# Side chains at the interface of a minibinder with ApaG

A lone arginine, set in a strand among largely uncharged neighbours, marked the binding site on Shewanella ApaG. The binder was a helical miniprotein of 83 residues. All structures and binding changes here were predicted by computation, and none was observed.

Target sequence: MSFPIDSIKIKVESHFLAQQSSLLEGKYVFSYTVTIVNLSDINVTLKSRHWIITDANGAESQVKGPGVVGETPTIAPNNAYQYTSGTVFETPVGFMHGRYTMESGLGETFEASIPSFRLAMPGVMQ

Starting binder: ETERERILREAKEKLTEAVESGDEEKIRKALAVLLYLLIYYTFPIYVSNAESMANNITLEQIREIAEAFKNGTGEKKLLKYYE

This is the structural model for those sequences.
């Protein structure tokens, strides 16, 4: 009964896409790359995602859906899965956090928390 | 009108025509093309599975997306299925 959830390590890196952004239009485009590492002895499959997205004005939105980037990857023991996606903010700074719903190779469903990360145009708060 | 604007406009028109036809296969193909192009022009990312993403969107949600394009909020609404 107890998939060791701490064995799933999640890291997110974000990048500001200046060429796709328009400060005059209030359009701040970012990509983010998620790395998910399975340190357990059992396959895990990513089934769905839930993002909570907050801009610099405190406006919150949520994203829920099956898979990531159209995939429901299975991550073998001691292996990693990496994907890149994107988001568009109306402010030069924002934050994302959330969770993945995952299924172990033994059929147990669990949630892995996605740590909060900052998405910011370079130079903000520096 | 730029090439980007023309290509996206034509893809949006194809989605609208497909929705009006009521043909689910046409609707999903048109949505997959629009989703692929929108992601490419927004994030310069080539997605190989836009059809898979489109298949996970209900017909009701697709009609909402098509309506949102009339109000200028459709791109933001559609991109949530990629985020």
């Amino acid at each position: 009964m107890s998939f060791p959830i701490d064995s799933i390590k999640i890291k997110v890196e974000s990048h500001f896409l200046a060429q796709q952004s328009s400060l005059l239009e209030g359009k701040y485009v970012f990509s983010y790359t998620v790395t998910i590492v399975n340190l357990s002895d059992i396959n895990v499959t990513l089934k769905s995602r839930h993002w909570i997205i907050t801009d610099a004005n405190g406006a919150e939105s949520q994203v829920k859906g099956p898979g990531v980037v159209g995939e429901t990857p299975t991550i073998a023991p001691n292996n990693a899965y990496q994907y890149t996606s994107g988001t568009v903010f109306e402010t030069p700074v924002g934050f994302m956090h959330g969770r993945y719903t995952m299924e172990s190779g033994l059929g147990e469903t669990f949630e892995a928390s996605i740590p909060s990360f900052r998405l910011a145009m370079p130079g903000v708060m520096q | 009108e730029t090439e980007r604007e023309r290509i996206l406009r034509e893809a949006k028109e194809k989605l609208t025509e497909a929705v009006e036809s009521g043909d689910e296969e046409k609707i999903r193909k048109a949505l997959a093309v629009l989703l692929y192009l929108l992601i490419y022009y927004t994030f310069p990312i080539y997605v190989s599975n836009a059809e898979s993403m489109a298949n996970n969107i209900t017909l009701e949600q697709i009609r909402e997306i098509a309506e949102a394009f009339k109000n200028g909020t459709g791109e933001k609404k559609l991109l949530k299925y990629y985020e």

The binder's C-terminal residues lay against target R49, V63 and the strand around S85, while its third helix met the loop around G70. Each candidate was built on the best design so far, called the reference, and compared with it.

## The Q20 contact and the C-terminal segment

If P to V at position 44 were tested, it was predicted to come out far behind the reference. This loop proline had rested against target Q20, and the candidate had no reliable binding mode. A branched side chain may have suited the turn poorly.

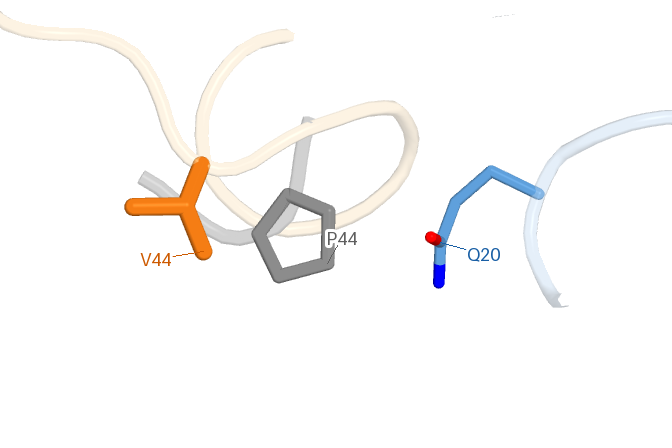
P to V at position 44 near target Q20, overlaid on the earlier pose, with the old side chain gray, the new one orange and target residues blue. These views use one predicted model apiece and draw its polar contacts as dashes; only those that persist from model to model count as bonds in the text.

With K to I at position 76 and K to M at position 80, predicted affinity fell sharply. In helix 5, K76 had formed a salt bridge with target E90, and K80 had touched V63, its backbone bonding to R49. No convincing complex emerged, and neither substitution could be singled out.

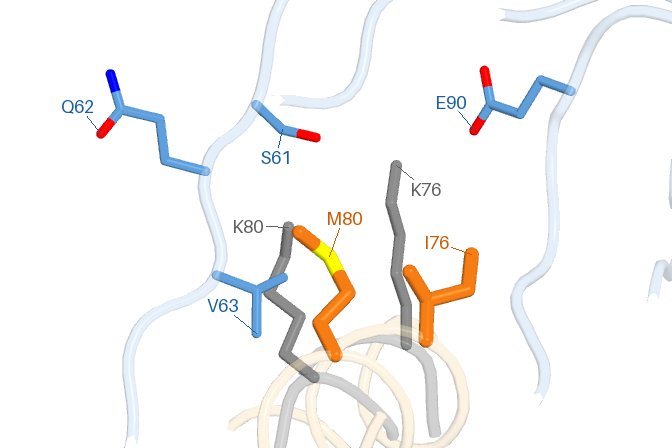
K to I at position 76 and K to M at position 80, with target V63 and E90.

The computed binding verdict on K to E at position 76 with E to D at position 83 was much worsened. The placement became uncertain. Glutamate may have repelled target E90, while the shorter aspartate may have missed E83's contacts with V63 and T87.

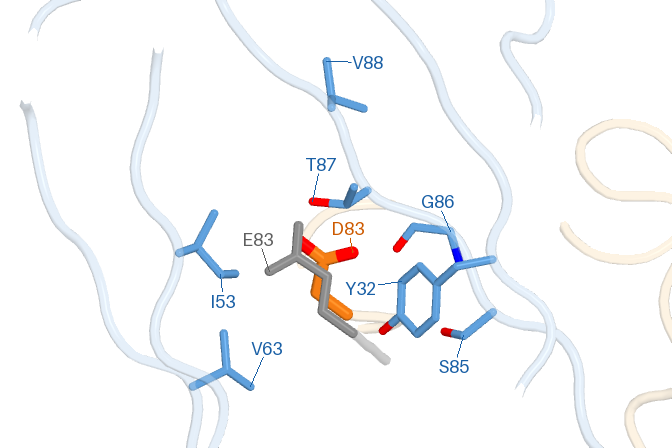
E to D at position 83, with target V63 and T87.

The variant with Y to F at position 82 was predicted to be better able to bind. This helix 5 residue lost its hydrogen bond to the target's T84 backbone but still lay against V69 and S85, keeping its backbone bond to S85. Binder I45 also gained contact with S85. The hydroxyl's bond perhaps had not repaid the cost of shedding water. F82 was carried forward.

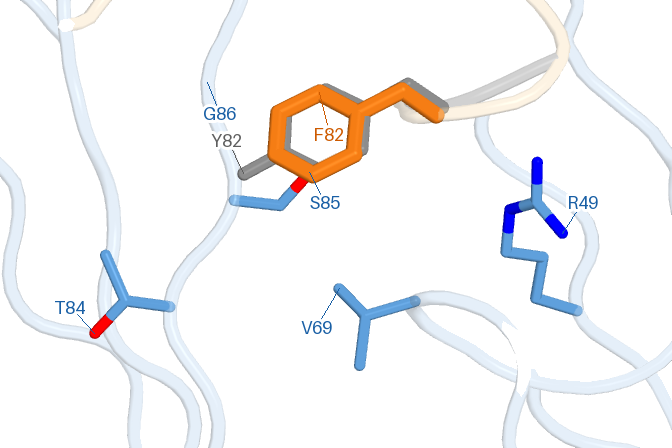
Y to F at position 82, with target V69, T84 and S85.

If tested, K to A at position 80 was expected to trail the reference by a wide margin. Alanine only grazed target R49 and V63. Binder F82 also left V69, and the backbones of binder Y41 and T42 lost their bonds to Q20, suggesting that the whole binder had shifted.

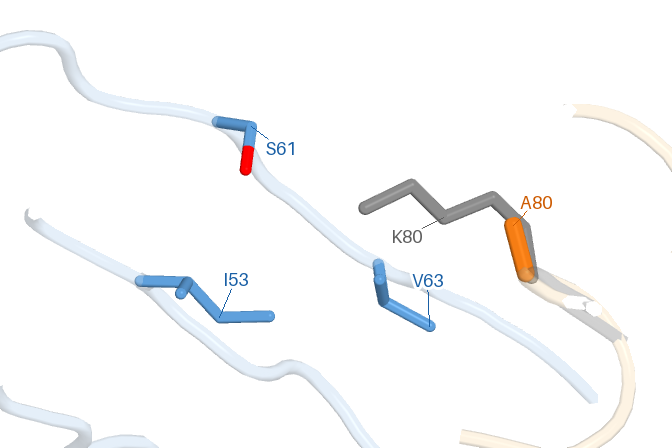
K to A at position 80, with target I53 and V63.

## The central loop and the binder's tail

With I to E at position 45, N to A at position 49 and E to Q at position 83, modelled affinity dropped steeply. No dependable pose remained. The substitutions put a charge where I45 had met target S85, removed the amide of binder N49, which had bonded to the V69 backbone, and neutralised the side chain beside T87. Any could have contributed.

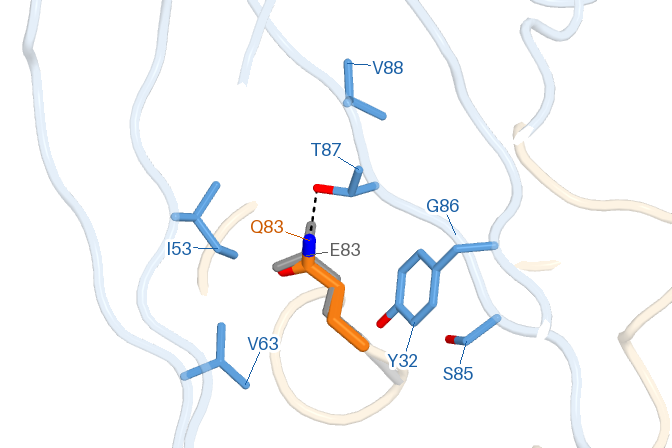
E to Q at position 83, with target V63 and T87.

For S to N at position 52, F to H at position 82 and E to M at position 83, the predicted verdict was steady binding. N52 preserved the bond to the target's G70 backbone, and H82 kept the ring's contacts while adding a bond to S85. M83 gave up a hydrogen bond to T87 but reached I53. Gains and losses may have cancelled.

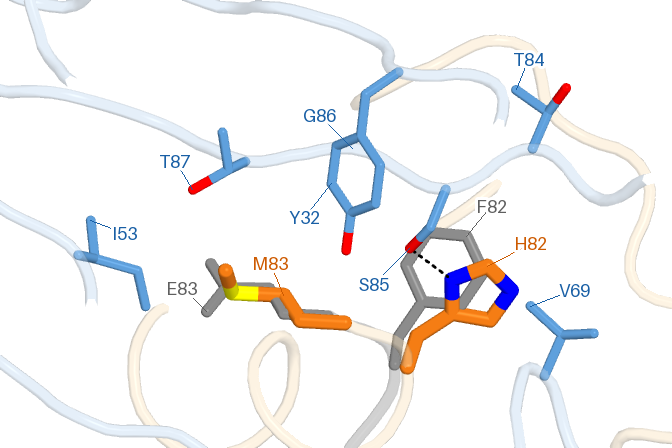
F to H at position 82 and E to M at position 83, with target I53, V69, S85 and T87.

Combining K to A at position 80 with E to T at position 83 was predicted to leave the binder far better able to bind. Both backbones bonded to target R49, although A80 no longer touched V63. T83 exchanged glutamate's contacts with V63 and T87 for packing against Y32 and a bond to the G86 backbone. Since A80 alone had fared badly, the gain probably depended on threonine, whose methyl and hydroxyl suited this mixed surface, though T83 was never tried alone. Both were kept.

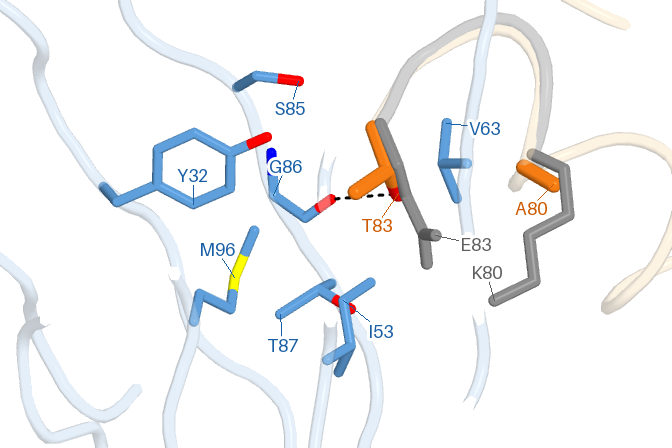
K to A at position 80 and E to T at position 83, with target Y32, V63 and G86.

If S to P at position 52 and F to Y at position 82 were tested together, they were expected to finish far behind. Proline, lacking a hydrogen-bond donor, lost the bond to target G70. Tyrosine regained its bond to T84, but binder I45 left S85 and binder N49 left V69 and G70. The earlier comparison at position 82 suggested that tyrosine bore part of the cost.

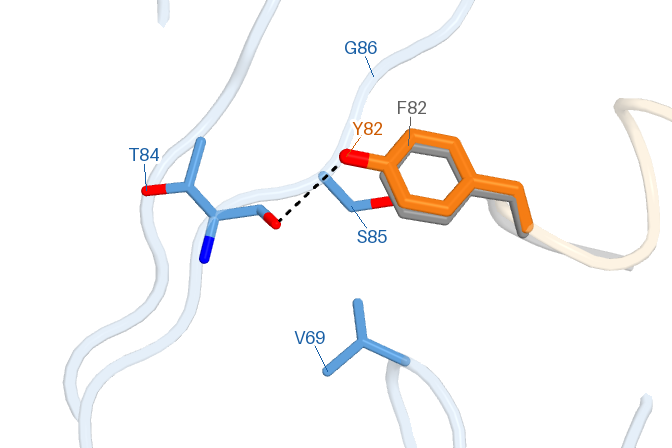
F to Y at position 82, with target V69, T84 and S85.

With P to G at position 44, N to K at position 49 and S to P at position 52, predicted affinity stayed about where it was. G44 scarcely reached target Q20, K49 found no lasting partner, and P52 touched G70 without bonding. These losses did not explain the level result, but it suggested that none of the three original side chains was indispensable.

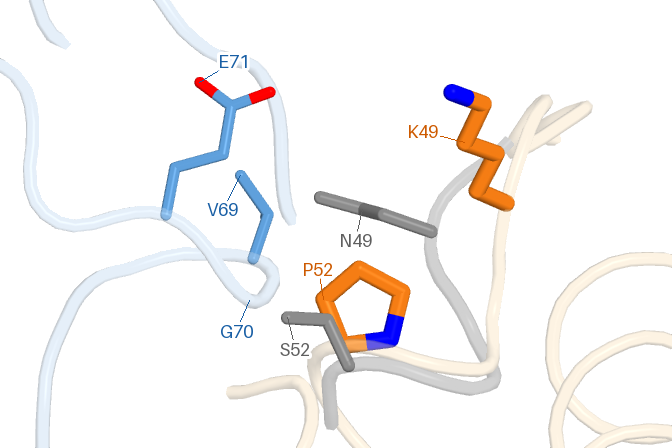
N to K at position 49 and S to P at position 52, with target V69, G70 and E71.

## Helix 2 and the patch around V29

The modelled verdict on F to E at position 43, N to H at position 49 and F to S at position 82 was much weaker binding. The candidate could not be placed with confidence. F43, in helix 2, had nestled against target L17, V29, G86, T87 and V88, a poor setting for a charge. Position 82 lost its ring too, and position 49 its amide, so the cause was not isolated.

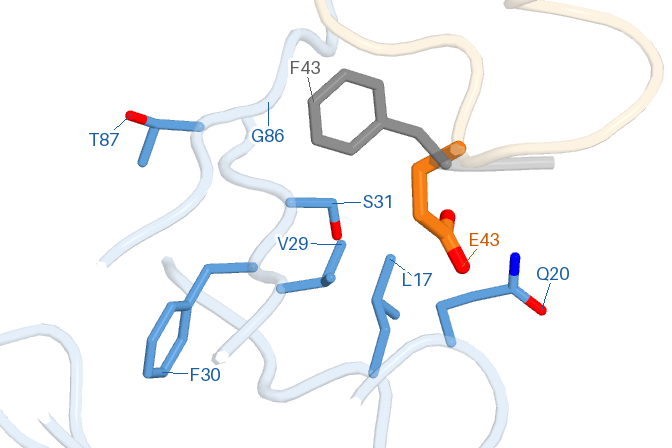
F to E at position 43, overlaid on the earlier pose, with target L17, V29 and T87.

The variant with F to Y at position 43 and M to L at position 53 was computed to be far less able to bind. It too lacked a credible pose. The added hydroxyl may have disturbed the largely nonpolar patch, or branched leucine may have fitted target V69 and G70 less well than flexible methionine.

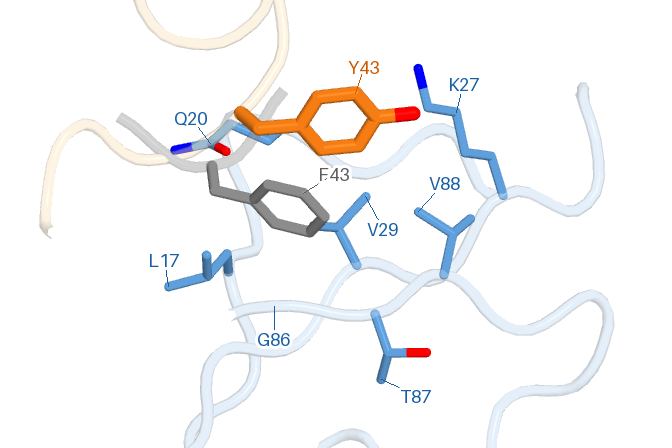
F to Y at position 43, with target L17, V29 and V88.

## Helices 3 and 5

If tested, M to T at position 53, F to W at position 82 and T to V at position 83 were predicted to land well behind the reference, by a large margin. T53 replaced packing on target V69 and G70 with a bond to the G70 backbone. W82 traded packing on S85 for a hydrogen bond to it. V83 touched Y32 and V63 but, without a hydroxyl, lost the G86 bond. The new contacts apparently did not make up for the old.

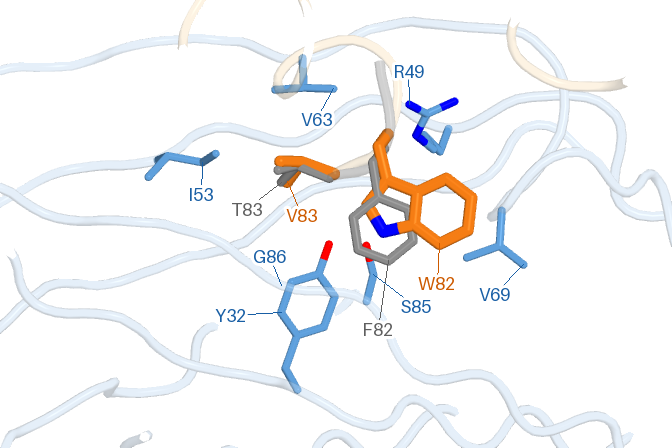
F to W at position 82 and T to V at position 83, with target Y32, V69, S85 and G86.

With Y to K at position 36, A to N at position 50 and N to F at position 56, predicted affinity rose. Positions 36 and 50 had no persistent target contact before or after. In helix 3, N56 had touched only target P66, whereas F56 spread across P66, G70, E71 and T72, although binder N49 slipped off G70. The broad ring was the likeliest contributor, but it was not isolated. All three entered the reference.

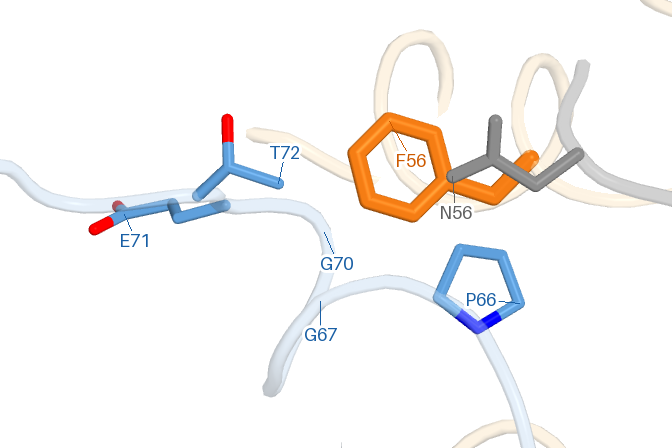
N to F at position 56, with target P66, G70, E71 and T72.

The computed verdict on F to M at position 56 with F to L at position 82 was greatly worsened binding. M56 missed target T72, and L82 retained only its backbone bond to S85. Binder I45 and Y46 found new contacts, but the backbone bonds to Q20 and binder F43's contact with L17 disappeared. The flat rings may have helped seat the binder.

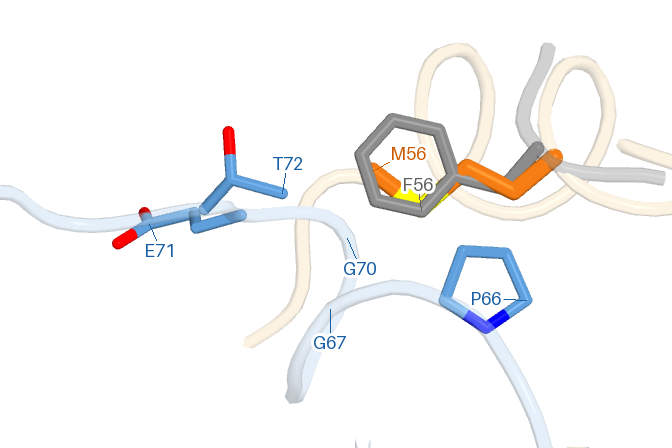
F to M at position 56, with target P66, G70, E71 and T72.

The variant with A to S at position 80 was predicted to be about as able to bind as the reference. Both residues met target R49 through the backbone, and the hydroxyl added no contact. Alanine stayed.

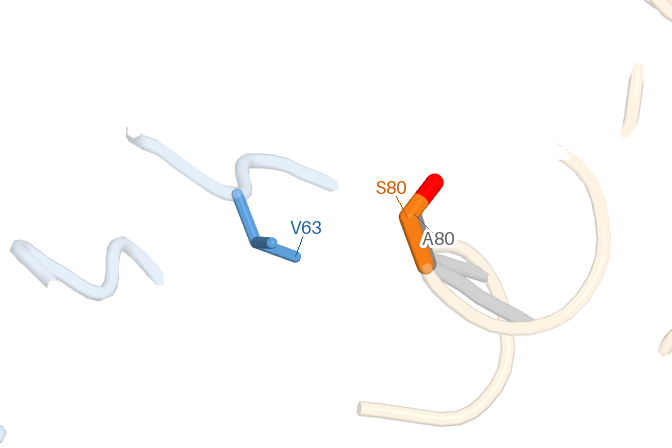
A to S at position 80, with target V63.

## The complex as a whole

The best design carried K36, N50, F56, A80, F82 and T83. It was predicted to bind far better than the start, with a confidently modelled interface.

Final binder: ETERERILREAKEKLTEAVESGDEEKIRKALAVLLKLLIYYTFPIYVSNNESMANFITLEQIREIAEAFKNGTGEKKLLAYFT

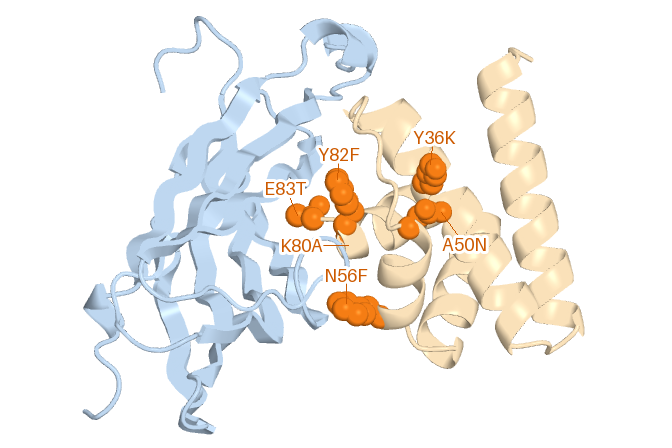
The final complex, with the target pale blue, the binder pale orange and the substituted side chains as orange spheres.

The predictions favored phenylalanine at three binder positions: 43 against the target patch around V29, 56 across the loop from P66 to T72, and 82 against V69 and S85. Only the preference at 82 was isolated, and histidine was tolerated there in one combination. The favored design also kept M53 on V69 and G70, and K76, which began opposite E90.

At the tail, the predictions favored threonine at 83, bonding to target G86, paired with alanine or serine at 80. Backbone hydrogen bonds to R49, S85 and Q20 completed the interface, while binder positions 49 and 52 could be more forgiving. They disfavored valine at 44, alanine at 80 while E83 remained, and combinations that made position 43 more polar, replaced M53 or K76, or removed the ring at 82.